# Mutating a nanobody against a Propionibacteriaceae MORN repeat protein

Target, a MORN repeat protein from Propionibacteriaceae: MTIKPDPENTYKYDAQGELHCDDGPAITNDEGYEAWYKHGLRHREDGPAIIDPYDGSQEWWFEGDLHREDGPAIEYEDGYKEWWLHGKQQPSPDTPRLSAEEQRYLEETITPIREDYQIGMEEQS

Starting nanobody, numbered sequentially rather than by an antibody scheme: QVQLVESGGGLVQAGGTLKLSCAASGSSISNNAMAWYRQAPGKQRELVASITSRGSTKYADSVKGRFTISKDNAENTLYLRMNSLKPEDTAVYYCKARERTPYWLLFYWGQGTQVTVSS

In silico complex, binder last:
Amino acid sequence: MTIKPDPENTYKYDAQGELHCDDGPAITNDEGYEAWYKHGLRHREDGPAIIDPYDGSQEWWFEGDLHREDGPAIEYEDGYKEWWLHGKQQPSPDTPRLSAEEQRYLEETITPIREDYQIGMEEQS
Amino acid sequence: QVQLVESGGGLVQAGGTLKLSCAASGSSISNNAMAWYRQAPGKQRELVASITSRGSTKYADSVKGRFTISKDNAENTLYLRMNSLKPEDTAVYYCKARERTPYWLLFYWGQGTQVTVSS
């Protein structure tokens, strides 16, 4: 089913009918919404590609993927943030990451069952 | 696709209380920003209260402390509790949903419910 444009928004397109604007947002409205597109893909290099006053959020997109190298790719006005690179969510830089060994240790501490013994190796715990 | 149905409007005395409901179907409101707008005769439609997908709320100055917006994700329903009603609150009240999609901004409006506050 084709999604129809909302009449309260202004839309810009390329010659192929894809959302597009070389020098500004491709979707705008009177309440300050902006969506930046390049040939049908959400994209902006010098700022957020989505400015959403309804949800209190801004989003950074590069060639159709959530992406920002110098900060969170999603920011909410209440302070919530998400980090994304090339469409893949990343840990917050302020939240410690668990290493594979730390993750295994936590599972062994929470789950008291000892691990199976392996050849040339440890006894099943 | 998304449908919004308002209810709970009516005639009330000044100082009274009403609770408006906006039942949504066709999409979950848990991921949507939602709002109540109102329009009095001869005036522009104005934002009354909004709630983000994360639950943050905002209110017009004229209703702060008197109105409370909330949503019940399990009932898929948006509410506006209106206390200490004044004649200037008389208006048609509209529910609005902003559906987040990867490619489109879509707005859905209810048909409105009349609130009349007598002096």

All structures and binding effects here are computed estimates that await experimental confirmation.

## 1. F107Y

Applied to the starting binder, our first template, F107Y is predicted to be detrimental to binding. Either ring at this CDR3 position rests against target Asp6 and Tyr54, and the backbone hydrogen bond to Asp6 persists. The contacts do not explain the loss, though the added hydroxyl may be costly to bury.

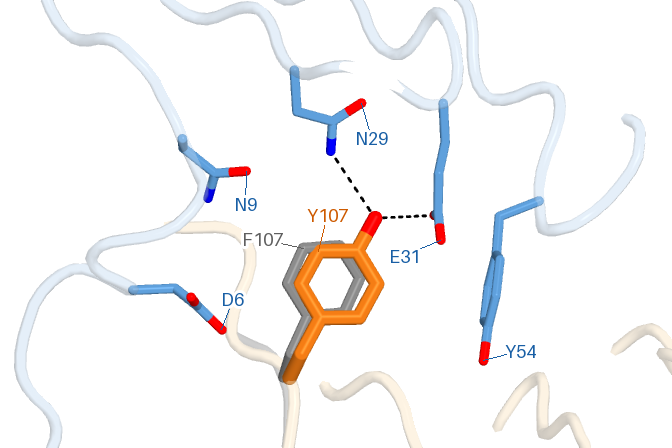
F107Y near target Asp6 and Tyr54, with the old side chain gray, the new one orange and target residues blue. Each close-up shows one of several predicted models, with close polar atoms joined by dashes; the text follows the consensus of the predictions, so the two can differ.

## 2. S53M/R100N/L105M

This variant's predicted affinity decreases. In CDR2, Met53 loses serine's side-chain hydrogen bond to target Asp55. In CDR3, Asn100 gives up salt bridges to target Asp52, Asp55 and Glu59, while Met105 leaves target Tyr33 and Tyr54. Any of these losses could contribute.

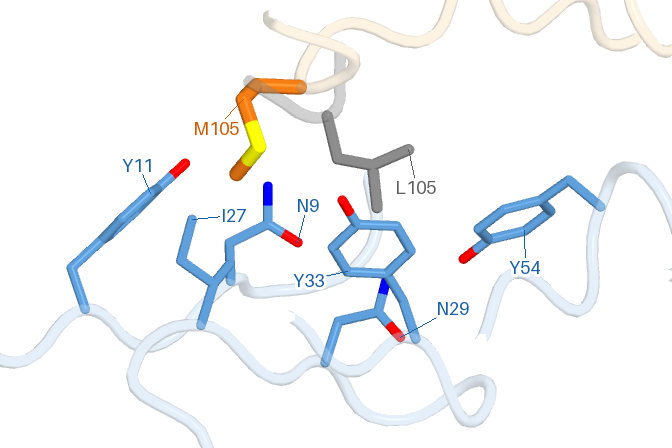
L105M among target Asn9, Tyr11, Ile27, Tyr33 and Tyr54.

## 3. A33P

If the binder takes on A33P, its engagement with the target will likely be enhanced. Like alanine, this CDR1 proline lies against target Tyr54 and Asp55. The pose shifts, bringing binder Asn31 onto target Ile113 and binder Thr101 and Pro102 onto target Tyr117, at the expense of some CDR3 salt bridges. Proline may help by restricting the backbone. This variant becomes the template.

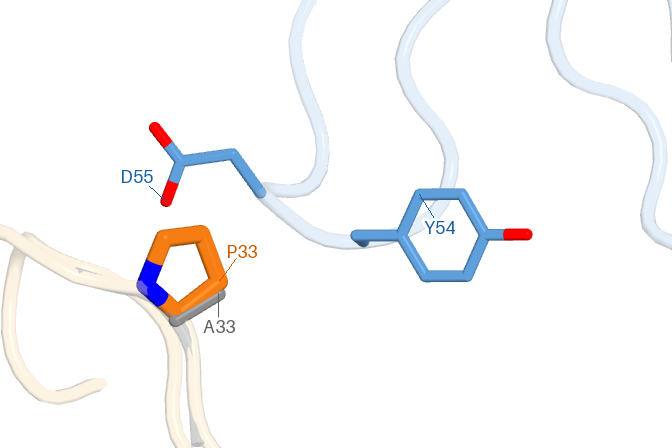
A33P beside target Tyr54 and Asp55, with the old binder laid onto the new pose.

## 4. S53T/Y103R/F107S

The prediction for S53T/Y103R/F107S is much poorer binding. Thr53 keeps the hydrogen bonds to target Asp55, but Arg103 loses tyrosine's packing against target Arg42, Gly120 and Glu122, and Ser107 no longer reaches target Tyr54. Removing two aromatic rings from CDR3 is a plausible cause.

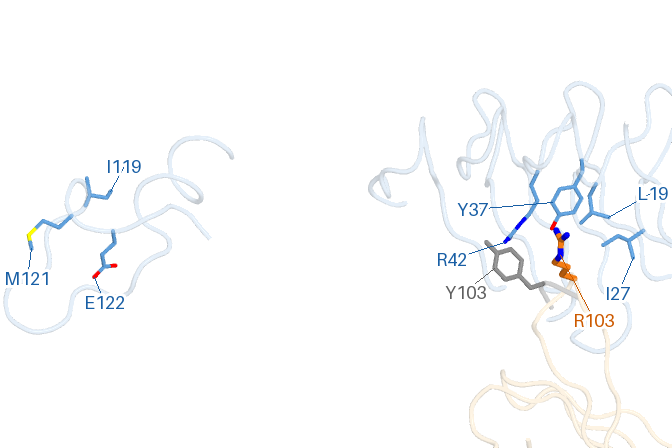
Y103R with target Leu19, Ile27, Arg42 and Glu122.

## 5. S53D/S56N/P102A

Carrying S53D/S56N/P102A, the binder is expected to attach less firmly. Asp53 puts a negative charge beside target Asp55, where serine made hydrogen bonds, and Ala102 loses proline's contact with target Tyr33 and Tyr117. A new hydrogen bond from CDR2 Asn56 to target Asp78 apparently cannot make up the difference.

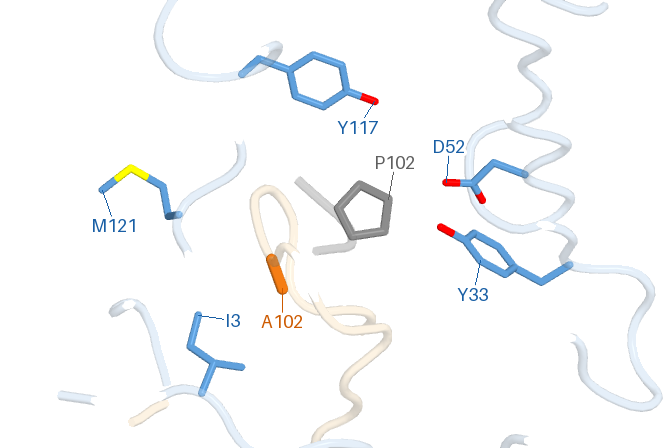
P102A near target Tyr33 and Tyr117.

## 6. S53T/R54Y/R100T

S53T/R54Y/R100T is predicted to strongly disfavor complex formation. In the template, binder Arg54 pairs with target Asp78 and lies against target Tyr76 and Tyr80, while binder Arg100 touches target Ile113. The variant cannot be placed reliably, so its contacts are unknown. Losing two positive charges may suit this acidic surface poorly.

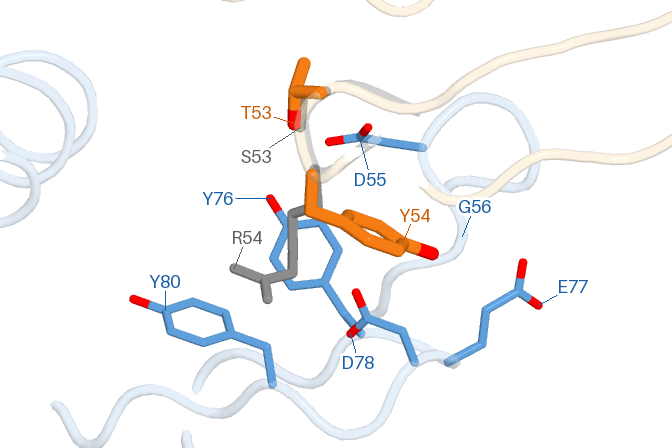
R54Y and S53T laid onto the template's pose, near target Asp55, Tyr76, Asp78 and Tyr80.

## 7. S53H/T101I/L105M

Applied to the template, S53H/T101I/L105M is predicted to be highly detrimental. His53 still hydrogen-bonds to target Asp55, and Met105 still meets target Tyr33 and Tyr54. The clearest loss is at Ile101, which lacks threonine's hydrogen bond to target Glu122 and its packing against target Tyr117, although the combined mutations prevent assigning blame.

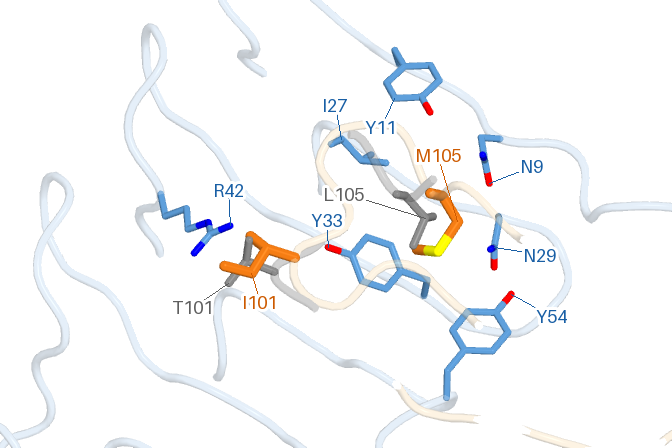
L105M and T101I with target Asn9, Tyr33, Arg42 and Tyr54.

## 8. P33F/S53K/E99N

This variant's computed affinity falls sharply. Phe33 keeps contact with target Tyr54 but not Asp55. Lys53 trades the hydrogen bonds to target Asp55 for one to Tyr76 and approaches the like-charged target Arg114. Asn99 removes a binder negative charge near target Glu122, but any relief seems outweighed.

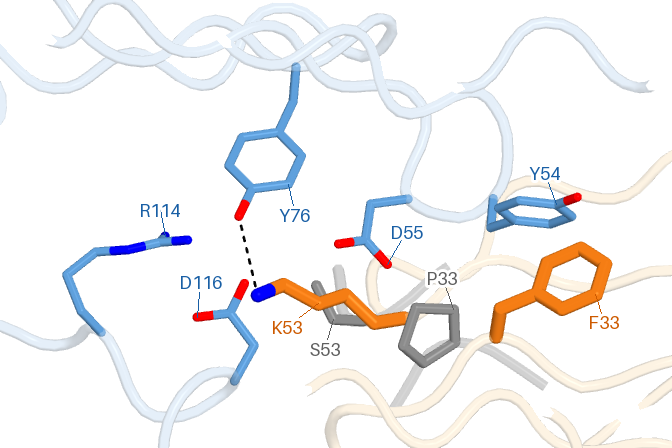
S53K and P33F with target Tyr54, Asp55, Tyr76 and Arg114.

## 9. E99R/Y103D/L105P

With E99R/Y103D/L105P, engagement will likely be impaired. Arg99 only grazes target Gln124, and Asp103 exchanges tyrosine's broad packing for a hydrogen bond to target Tyr37. Pro105 stays against target Tyr33 and Tyr54. The shifted pose also loses contacts with target Ile113 and Tyr117, so reduced packing may be responsible.

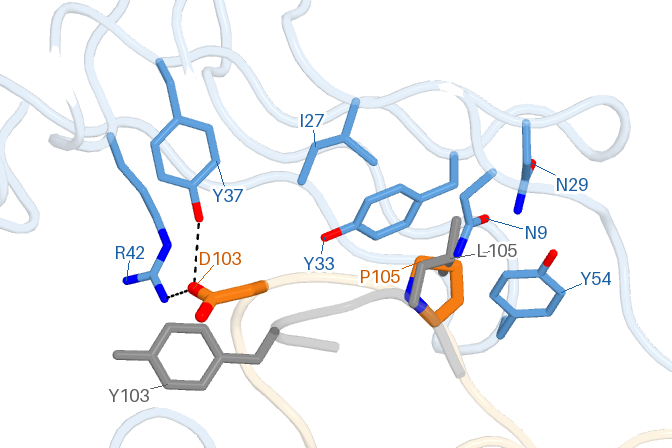
Y103D and L105P with target Asn9, Tyr33, Tyr37 and Tyr54.

## 10. S53D

The bottom line on S53D alone is much poorer predicted binding. Both hydrogen bonds to target Asp55 vanish, and two carboxylates now sit close together. This isolated mutation suggests that Asp55 needs a donor opposite it and repels an acid. The milder loss in variant 5 hints that the other mutations there partly compensate.

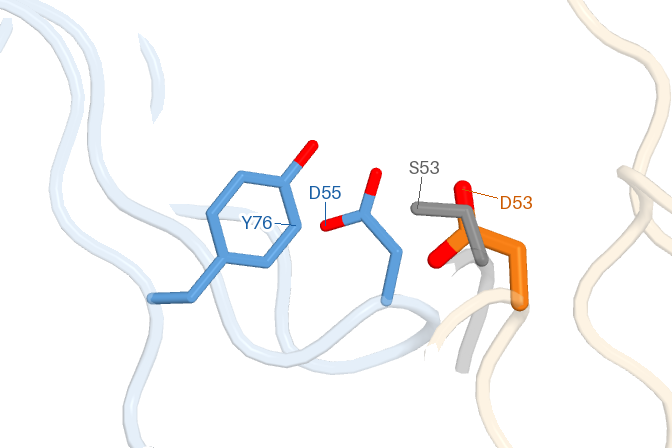
S53D beside target Asp55 and Tyr76.

## 11. N31K/R98K/F107V

Carrying N31K/R98K/F107V, the binder is expected to attach far less firmly. Lys31 loses asparagine's contacts with target Tyr105 and Ile113, and the salt bridge from binder position 98 moves from target Asp52 to Glu31. Val107 touches target Asp6 but gives up Pro7 and Tyr54, perhaps because it lacks the ring's reach.

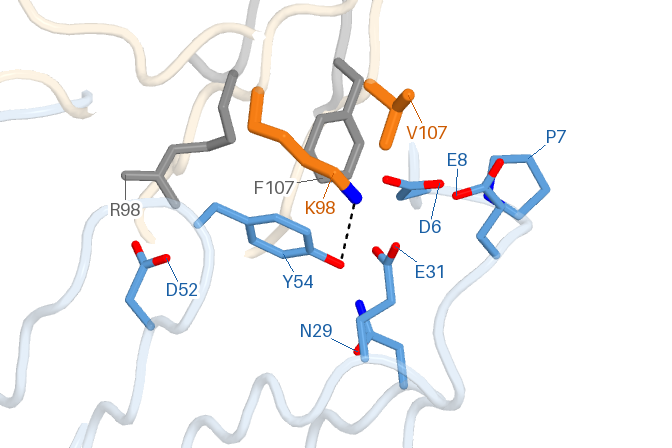
R98K and F107V with target Asp6, Glu31, Asp52 and Tyr54.

## 12. N31S/S53T/R98V

N31S/S53T/R98V likely favors complex formation. Thr53 preserves both hydrogen bonds to target Asp55 and adds packing, as its extra methyl group allows. Val98 stays against target Tyr54 without arginine's salt bridge to Asp52, and Ser31 makes no stable contact. The pose shifts, and the CDR3 backbone gains hydrogen bonds to target Tyr37 and Tyr11.

S53T also appears in variants 4 and 6, which fare badly, so credit belongs to the combination. All three mutations join the template.

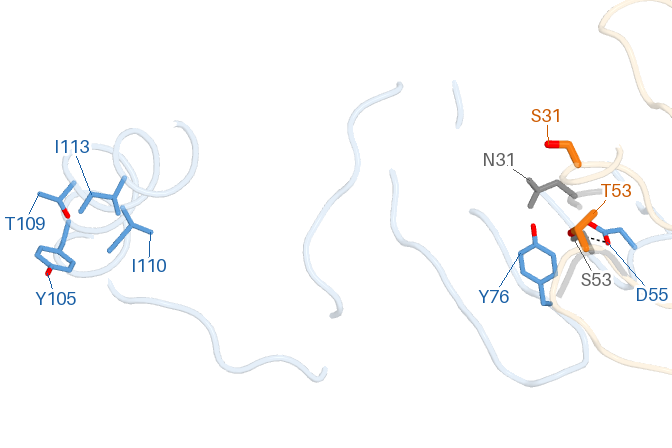
S53T and N31S with target Asp55, Tyr76, Tyr105 and Ile113.

## 13. S56T/Y103R/W104D

Applied to the new template, S56T/Y103R/W104D is predicted to be beneficial. Thr56 settles against target Glu77, where serine only brushed Asp78. Arg103 replaces a now loosely engaged tyrosine, forming a salt bridge with target Glu18 and lying against Leu19. Asp104 retains tryptophan's contact with target Tyr11 and adds a hydrogen bond.

Y103R makes no such salt bridge in variant 4, suggesting that its value depends on pose and neighbors. These three mutations are carried forward.

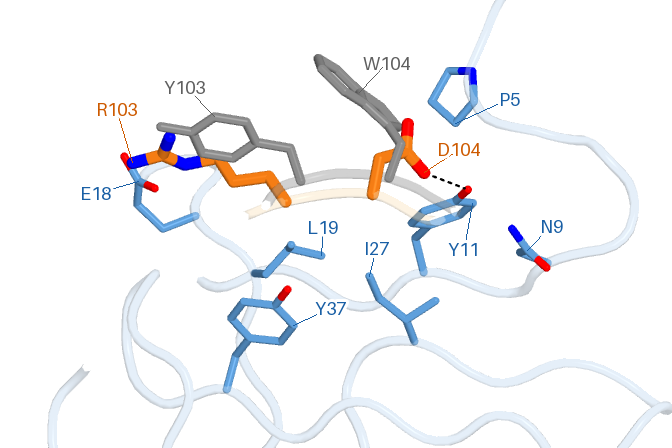
Y103R and W104D with target Tyr11, Glu18 and Leu19.

## 14. L105V

The L105V variant's modelled affinity is maintained. Valine reproduces leucine's packing against target Tyr33 and Tyr54 and its backbone hydrogen bond to target Asn9. A smaller hydrophobic side chain seems sufficient, but the template keeps leucine.

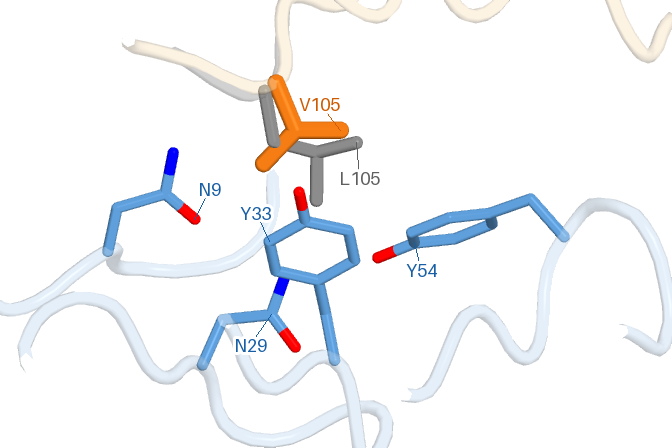
L105V with target Asn9, Tyr33 and Tyr54.

## 15. K58V

If the binder takes on K58V, engagement will likely be preserved. This CDR2 position loses its salt bridge to target Glu77, and valine finds no replacement partner. The ion pair may contribute little, as is common when water competes for both charges. The template retains lysine.

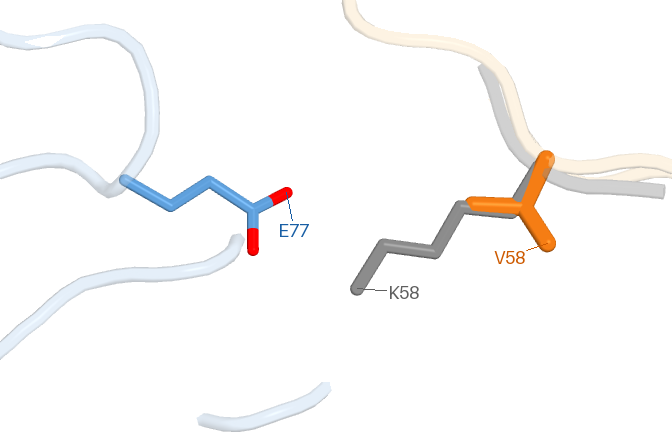
K58V near target Glu77.

## 16. F107P

The prediction for F107P is poorer binding. Proline keeps contact with target Asp6 but loses Tyr54, as serine and valine do at this position. Together with F107Y, this suggests a preference for an aromatic ring without a polar tip.

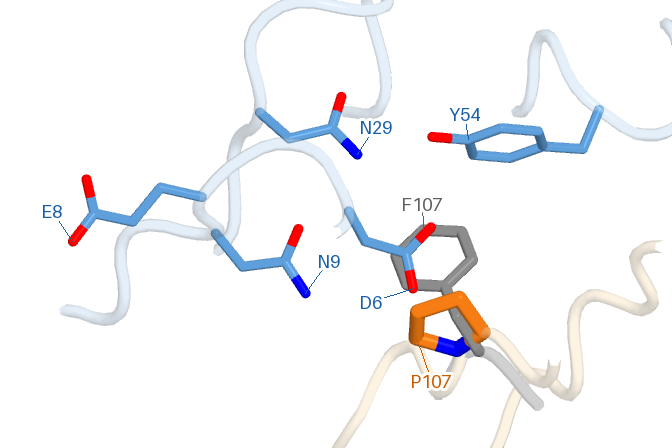
F107P near target Asp6 and Tyr54.

## 17. R103K

Carrying R103K, the binder is expected to attach about as firmly. Lysine keeps the salt bridge to target Glu18 and the contact with Leu19, so a positive charge on a long side chain appears to suffice. The template keeps arginine.

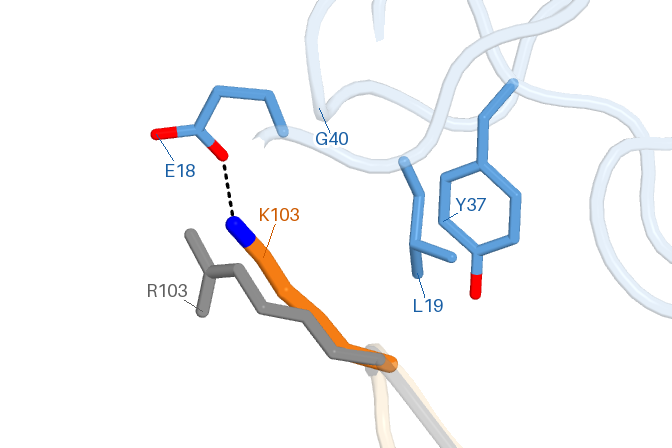
R103K with target Glu18 and Leu19.

## What the target wants from a binder

The best design is variant 13, which combines N31S/A33P/S53T/S56T/R98V/Y103R/W104D and is predicted to bind far better than the starting nanobody.

Final sequence: QVQLVESGGGLVQAGGTLKLSCAASGSSISSNPMAWYRQAPGKQRELVASITTRGTTKYADSVKGRFTISKDNAENTLYLRMNSLKPEDTAVYYCKAVERTPRDLLFYWGQGTQVTVSS

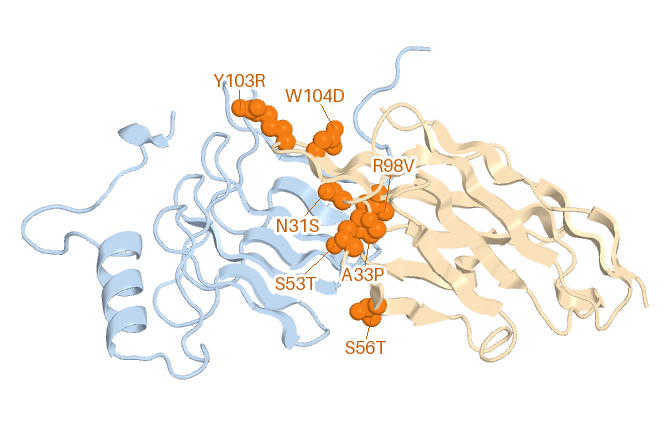
The final complex, with the target pale blue, the binder pale orange and side chains that differ from the start as orange spheres.

The predictions favor a binder that surrounds target Tyr54 with nonpolar side chains: proline at 33, valine at 98, leucine or valine at 105 and phenylalanine at 107. Next door, target Asp55 appears best served by a small hydrogen-bond donor, threonine or serine, at binder position 53.

Around this center, the favored design meets acidic patches with positive charges. Binder Arg54 pairs with target Asp78, binder Arg100 with target Asp52 and Glu59, and arginine or lysine at 103 with target Glu18. Binder Asp104 adds a hydrogen bond to target Tyr11. Evidence for these positions, and for Val98, comes mostly from combined mutations, while binder Lys58 looks dispensable on its own.

The predictions argue most directly against an acid at 53 and against replacing Phe107. More tentatively, they discourage bulky residues at 53 and removing the arginines at 54 and 100.